# Design review: a minibinder for a Gnk2-homologous domain

The target is a Gnk2-homologous domain-containing protein from Acereae, possibly a single domain of it.

Target sequence: MSSWKFSTIFVFLLSLSSSLFTFTGAADPTYVYHFCSGNNFTRNSTYQTNLKLLLSSLPSNANRSYGFSNTTEGQDPNRVYGLFQCRGDVTNTICQECVTFASTDATQRCPNQKGNIIWYDECLLHYSDSYIFLQQPQSLES

Starting minibinder, 93 residues: EEDEWREAYRKVVEIIADNPFDAKDEIAELIQEFFEEVIDDDDDISEASVRYYEQFLEVSDEIEDDDEDDQEAENFITAASQFAFSFGVPDDD

This is the structural model for those sequences.
């Protein structure tokens, strides 16, 4: 059996690996760690509704916010505070994909808990029933 | 250079994950050393990164070593993370 057949099979397998790698398209964000915090909320509570609304709104902000947004949802005592921050060197598309993924992943990793912080290589997501907005840079100065 | 900042970021998160209350001083030292190296090197430190560092210093000074308040730990972790993330190449000069 000649080495030509083996080399041809090897090149073909490398081509398939390359295609499969590129075919997987958008990779999931690279998870690093998470931390759950706060008390539990009751299923179907007003807090859960507010959390769902907050998490559904954060990804759309990623396209316009240059990688950062904070927001609140609801009223005390059911108010939810949330923010995300993307790495300064990722595109808005990668930022939005990371925040979208995190919005689902965080609640799966911290089920029924009022607070969470979760880190990926591309972004972080943080929500809580307590005020978490540190003093952010206000606006860029001219 | 981006690989170096990713390594520093992952180290910060891993230290936080092990013990956020006991690791506070280690994280503060790491962040302060990193910031001082960057500012001495006249690298492209953005105004946002400087403001996040100043915010981190304020939050760090508010935390007592013997007082393990969950809210203070969350504020510290958030401030440290925001500073580390600002070191990607921000587009707003």
């Amino acid at each position: 059996m000649s080495s030509w057949k083996f080399s041809t099979i090897f090149v073909f397998l490398l081509s398939l690996s390359s295609s499969l790698f590129t075919f997987t398209g958008a990779a999931d964000p690279t998870y690093v760690y998470h931390f759950c915090s706060g008390n539990n909320f009751t299923r179907n509570s007003t807090y859960q509704t507010n959390l769902k609304l907050l998490l559904s709104s954060l990804p759309s902000n990623a396209n316009r916010s240059y990688g950062f947004s904070n927001t609140t949802e609801g009223q005390d005592p059911n108010r939810v505070y949330g923010l995300f921050q993307c790495r300064g060197d990722v595109t808005n598309t990668i930022c939005q994909e990371c925040v979208t993924f995190a919005s689902t992943d965080a609640t799966q990793r911290c089920p029924n808990q009022k607070g969470n912080i979760i880190w990926y290589d591309e972004c972080l997501l943080h929500y809580s029933d307590s005020y978490i907005f540190l003093q952010q840079p206000q606006s860029l100065e001219s | 250079e981006e690989d170096e900042w990713r390594e520093a970021y992952r180290k910060v998160v891993e230290i936080i994950a092990d013990n956020p209350f006991d690791a506070k001083d280690e994280i503060a030292e790491l962040i302060q050393e990193f910031f001082e190296e960057v500012i001495d090197d006249d690298d492209d430190i953005s105004e946002a990164s400087v403001r996040y560092y100043e915010q981190f210093l304020e939050v760090s000074d508010e935390i007592e070593d013997d007082d393990e308040d969950d809210q203070e730990a969350e504020n510290f972790i958030t401030a440290a993370s925001q500073f580390a993330f600002s070191f990607g190449v921000p587009d707003d000069d």

The site on the target spans strands bearing Phe35, Gln85 and Trp119, the loop around Gly88, and the C-terminal stretch around Leu134. All structures and outcomes here reflect a prediction model's judgment of the interface, and none is a laboratory measurement. Each mutant is made from, and compared with, the best design so far, called the reference.

## Helices 3 and 4 and the binder's tail

Mutant 1 combines Y52A and Q55N in helix 3 with V89P in the tail. The starting design has no reliable placement, so the old contacts are unknown. The predicted effect is negative. The mutant also fails to settle, leaving no contacts to explain why.

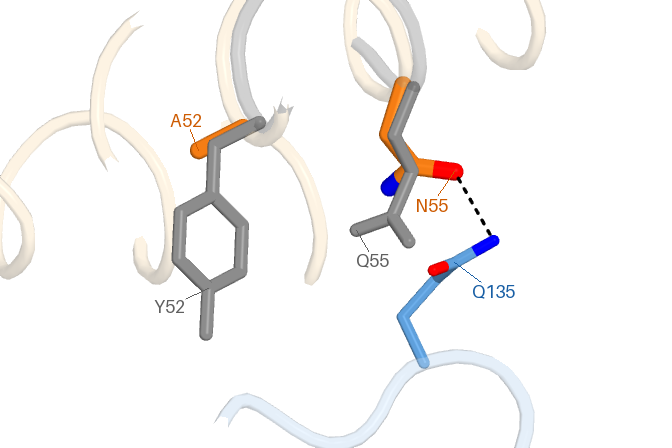
Q55N and Y52A near target Gln135, with the old binder laid onto the new pose (old side chains gray, new ones orange, target residues blue). Each close-up shows one of several predicted models, with close polar atoms joined by dashes; the text goes by what most predictions agree on, which may be fewer bonds.

Mutant 2 makes Y52H, S81A and V89A in the same unplaced design. It comes out behind in the prediction, again without an interpretable pose.

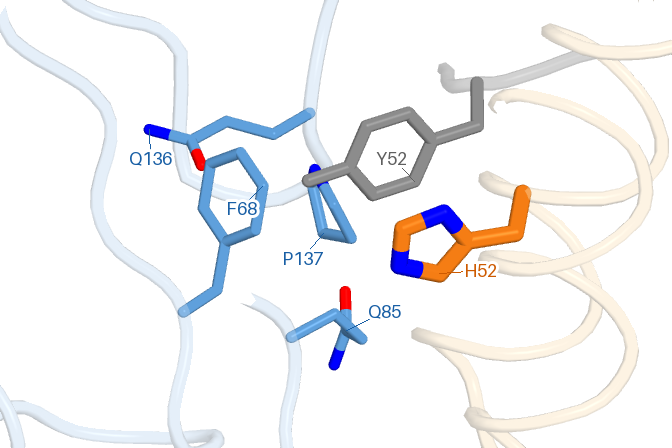
Y52H near target Phe68, Gln85 and Pro137.

Mutant 3 brings E1M, A48F in helix 3 and F85L in helix 4 to the starting design. The modelled interface improves greatly, and this becomes the reference. Binder Leu85 lies against target Gln85, Arg87, Cys123 and Leu124 and makes a backbone hydrogen bond to target Gly88. Binder Phe48 meets target Pro137, while Met1 finds no steady partner. The two contacting replacements probably seat the binder, though neither is tested alone.

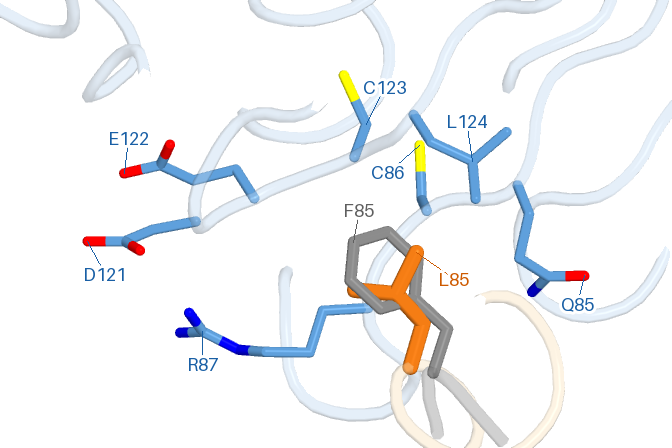
F85L among target Gln85, Arg87, Cys123 and Leu124.

## Across the target's strands

Mutant 4 carries F21K, Y52I and T78N. Binder Phe21 touches target Phe35, Tyr52 hydrogen-bonds to target Gln85, and Thr78 rests on target His126. The set is expected to hurt. Asn78 keeps its neighbor, but Lys21 and Ile52 disengage, suggesting a cost in lost aromatic packing.

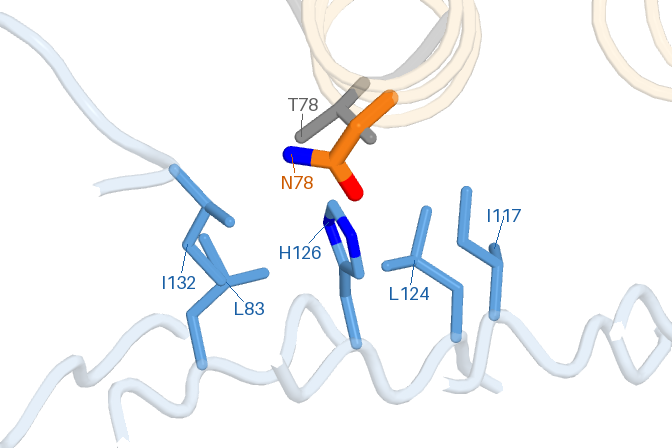
T78N beside target Leu83 and His126.

Mutant 5 makes V13L, F21L and E74Q, at positions contacting target Val32 and Trp119, Phe35, and Ser37, respectively. The modelled interface deteriorates sharply. Binder Leu13 and Gln74 keep those partners, while Leu21 loses target Phe35. That modest change hardly explains so large a drop.

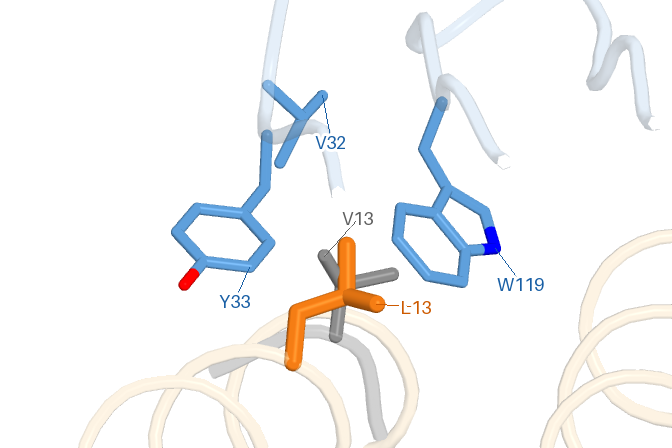
V13L against target Val32, Tyr33 and Trp119.

Mutant 6 combines Y52W, E58I and L85I, replacing residues that hydrogen-bond to target Gln85, Gln135 and Gly88, respectively. The prediction is essentially unchanged, and the reference stays. Those bonds disappear, but binder Ile85 preserves the leucine's packing and Trp52 reaches target Phe68, perhaps compensating.

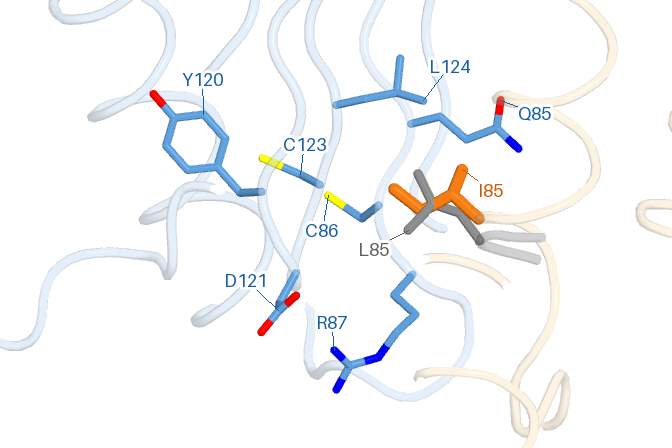
L85I among target Gln85, Arg87, Cys123 and Leu124.

Mutant 7 carries R51Q, Q82T and L85W. Binder Arg51 contacts target Pro137 and Leu140, and the other two positions touch target Gln85. The predicted effect is negative. Binder Trp85 reaches target Trp119, the pose shifts, and binder Tyr9 and Ile16 lose that same ring. The bulky indole may be displacing helix 1.

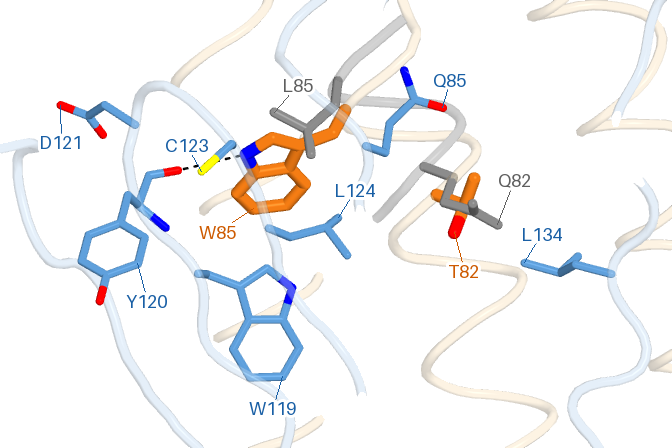
L85W and Q82T near target Gln85, Trp119 and Leu134.

Mutant 8 makes E2Q, Y9K and V59F. Binder Glu2 grazes target Asp89, Tyr9 lies along target Trp119, Tyr120 and Asp121, and Val59 meets target Leu134. It falls far behind in the prediction, and no dependable pose remains. Exchanging an aromatic anchor for a flexible lysine is a plausible cause, although the bulkier Phe59 could contribute.

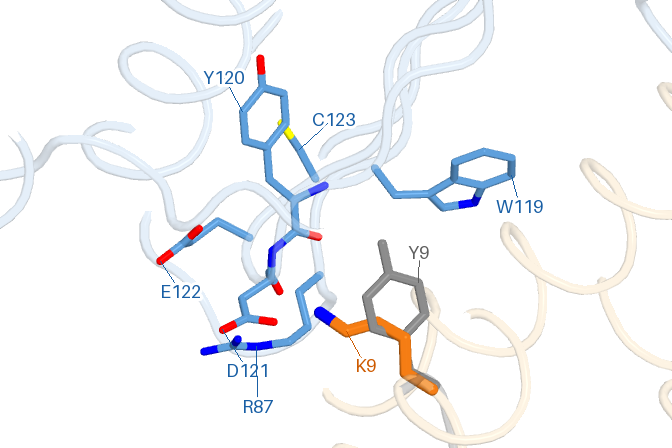
Y9K near target Trp119, Tyr120 and Asp121, with the mutant laid onto the reference's pose.

## The target's C-terminal stretch and Gly88 loop

Mutant 9 combines E4K, R51E and V89Y. Binder Glu4 has no stable contact, Arg51 bonds to the backbone of target Pro137, and Val89 touches target Tyr66. The predicted effect is positive, and all three replacements enter the reference. Binder Glu51 bonds to the backbone of target Gln138. Tyr89 hydrogen-bonds to target Gln85 and the backbones of Tyr66 and Cys86. Tyrosine's reach and polar tip may fasten the tail, though its contribution is not isolated.

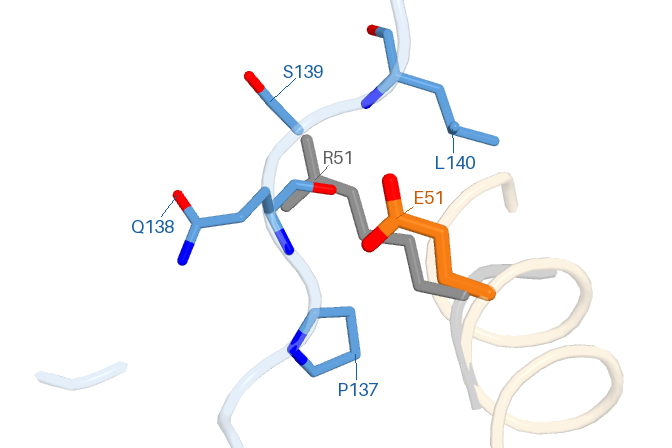
R51E beside target Pro137, Gln138, Ser139 and Leu140.

Mutant 10 carries A17L, Y52W and A79S, where the old residues contact target Tyr33, Gln85 and Leu134, respectively. It is expected to hurt badly. Binder Leu17 keeps its partner, Trp52 trades a hydrogen bond for packing, and Ser79 leaves target Leu134. Since mutant 6 tolerates Y52W, suspicion falls on the polar serine or on crowding at position 17.

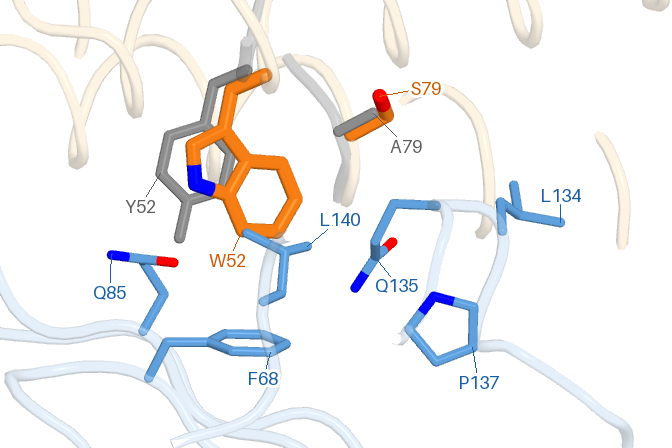
Y52W and A79S near target Phe68, Gln85 and Leu134.

## Around target Trp119

Mutant 11 makes A17V, S81V and F87L. Binder Ala17 touches target Tyr33, Ser81 hydrogen-bonds to target Trp119, and Phe87 pairs its backbone with target Gly88 and Asp89. The modelled interface deteriorates. Binder Leu87 detaches, and Val81 presses on target Trp119 while binder Tyr9 loses it. Valine cannot replace serine's hydroxyl and may crowd out the tyrosine.

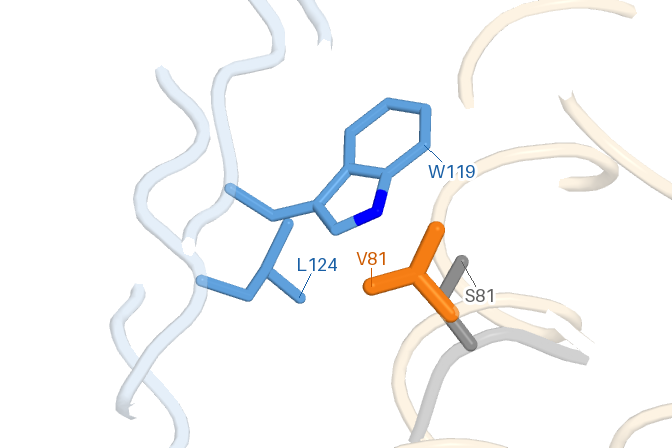
S81V against target Trp119 and Leu124.

Mutant 12 combines Y9F, Q71N and G88N. Binder Tyr9 bonds to the backbone of target Tyr120, Gln71 bonds to target Ser128, and the binder's Gly88 brushes target Gly88 and Asp89. The predicted effect is strongly negative. Phe9 retains target Trp119 but loses Tyr120, Asn71 bonds to target Tyr131 instead, and Asn88 meets target Asp89 as a neighboring backbone bond breaks. Both the tyrosine hydroxyl and glycine's flexibility may matter.

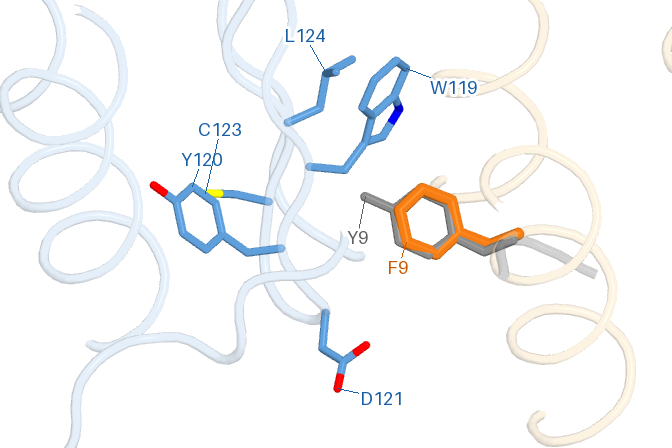
Y9F beside target Trp119 and Tyr120.

## The polar edges and helix 4

Mutant 13 carries E51D, Y52M and F87Q, replacing residues bonded to target Gln138, Gln85, and Gly88 and Asp89, respectively. It comes out level in the prediction and is not kept. Binder Met52 and Gln87 give up their bonds, while Asp51 bonds to target Ser139. Either the lost bonds are dispensable or new contacts offset them.

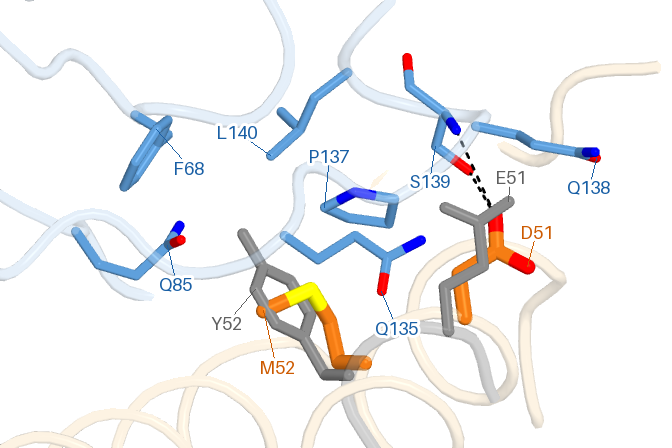
E51D and Y52M near target Gln85, Pro137 and Ser139.

Mutant 14 makes R10E, E51D and Q55L. Binder Arg10 forms a salt bridge with target Asp121, while Glu51 and Gln55 bond to the target backbone at Gln138 and Gln135. The combination is expected to hurt. Glu10 and Asp51 hold no steady contact, and Leu55 keeps only target Leu134. The charge reversal is a likely cause, since it leaves two acids where an ion pair stood.

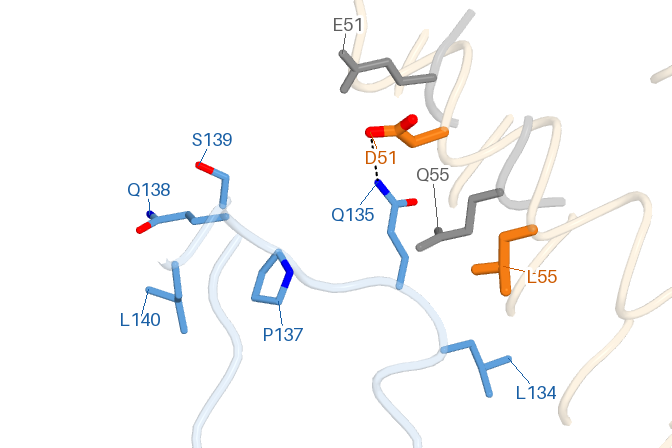
E51D and Q55L along target Leu134, Gln135 and Gln138.

Mutant 15 combines V13A, L85Q and F87Y. Binder Val13 covers target Val32, Tyr33 and Trp119, while Leu85 and Phe87 bond to the target's Gly88 loop. It lands far behind in the prediction. Ala13 loses target Val32, the binder's Gln85 bonds to target Tyr120 instead of Gly88, and Tyr87 drops the bond to target Asp89. Reduced hydrophobic burial at positions 13 and 85 is a reasonable explanation.

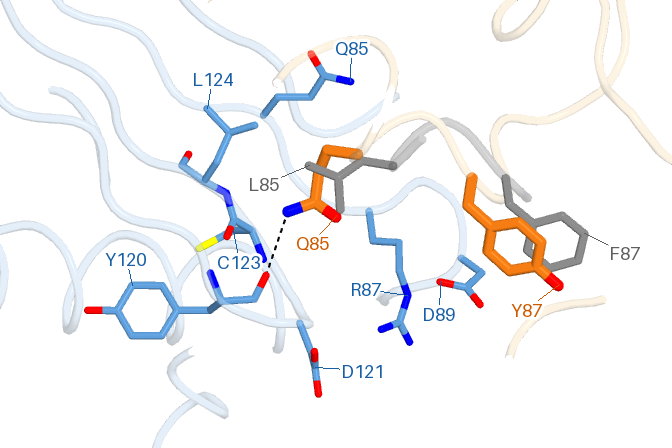
L85Q and F87Y near target Arg87, Asp89 and Tyr120.

Mutant 16 makes Q71D, I77M and Q82M, all in helix 4. The old residues contact target Ser128 and Ser130, Ile117 and Trp119, and Gln85, respectively. It comes out ahead in the prediction and becomes the reference. Binder Met82 nestles among target Phe68, Leu83, Gln85 and Leu134, and Met77 spans target Phe35 and Ile117. Asp71 bonds to target Ser130 but sits near the like-charged Asp129. The flexible methionines probably fill these largely nonpolar patches well enough to outweigh any repulsion.

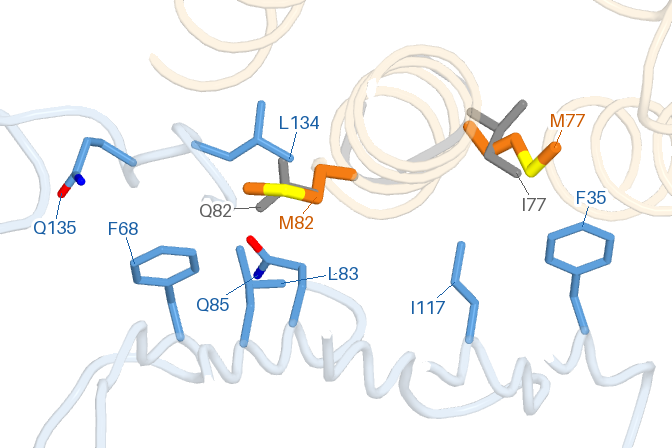
Q82M and I77M among target Phe35, Phe68, Leu83, Ile117 and Leu134.

Mutant 17 carries E51D, Q55N and Y89D. The old residues hydrogen-bond to target Ser139, Gln135, and the Tyr66, Gln85 and Cys86 cluster, respectively. The modelled interface deteriorates. All those bonds vanish, and binder Asp89 only skims the target's Gly88 loop. The shorter side chains apparently cannot reach.

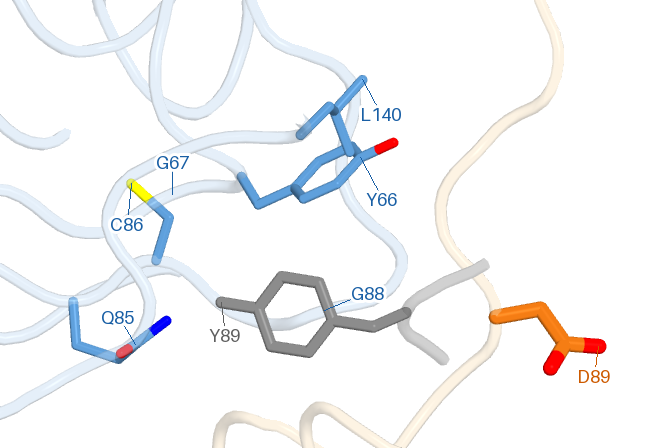
Y89D near target Tyr66, Gln85, Cys86 and Gly88.

## The whole interface

The best design is mutant 16, which has a confidently modelled interface and is far ahead of the start in the prediction. It carries E1M, E4K, A48F, R51E, Q71D, I77M, Q82M, F85L and V89Y.

Final sequence: MEDKWREAYRKVVEIIADNPFDAKDEIAELIQEFFEEVIDDDDDISEFSVEYYEQFLEVSDEIEDDDEDDDEAENFMTAASMFALSFGYPDDD

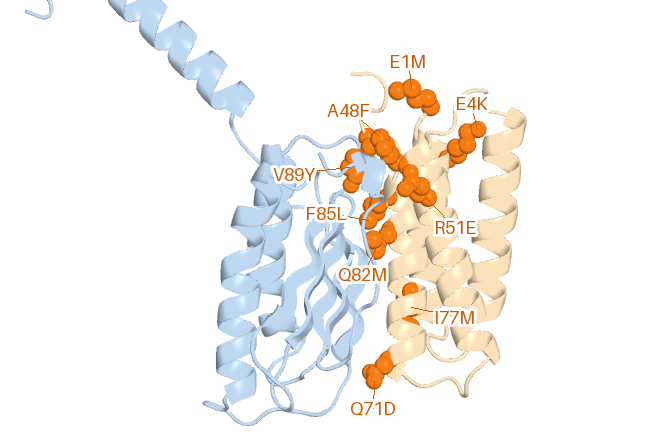
The final complex, with the target pale blue, the binder pale orange and side chains that differ from the start as orange spheres.

Because replacements always come in groups, preferences at single positions are inferences. On helix 4, the predictions favor nonpolar side chains against the target's strands: methionines at 77 and 82, and leucine or perhaps isoleucine at 85. Small residues suit the positions between, with Ala79 on target Leu134 and Ser81 bonded to target Trp119.

On helix 1, they favor Tyr9 and Val13 around target Trp119, and Arg10 opposite target Asp121. At the edges, they favor Phe48 against the target's C-terminal helix, and hydrogen-bonding side chains with enough reach, notably Tyr89 and possibly Gln55. Binder positions 51, 52 and 87 tolerate some variation.

The predictions argue against tryptophan or glutamine at binder position 85, an acid at 10 or 89, enlarging Ala17, and giving up Tyr9 or Phe21.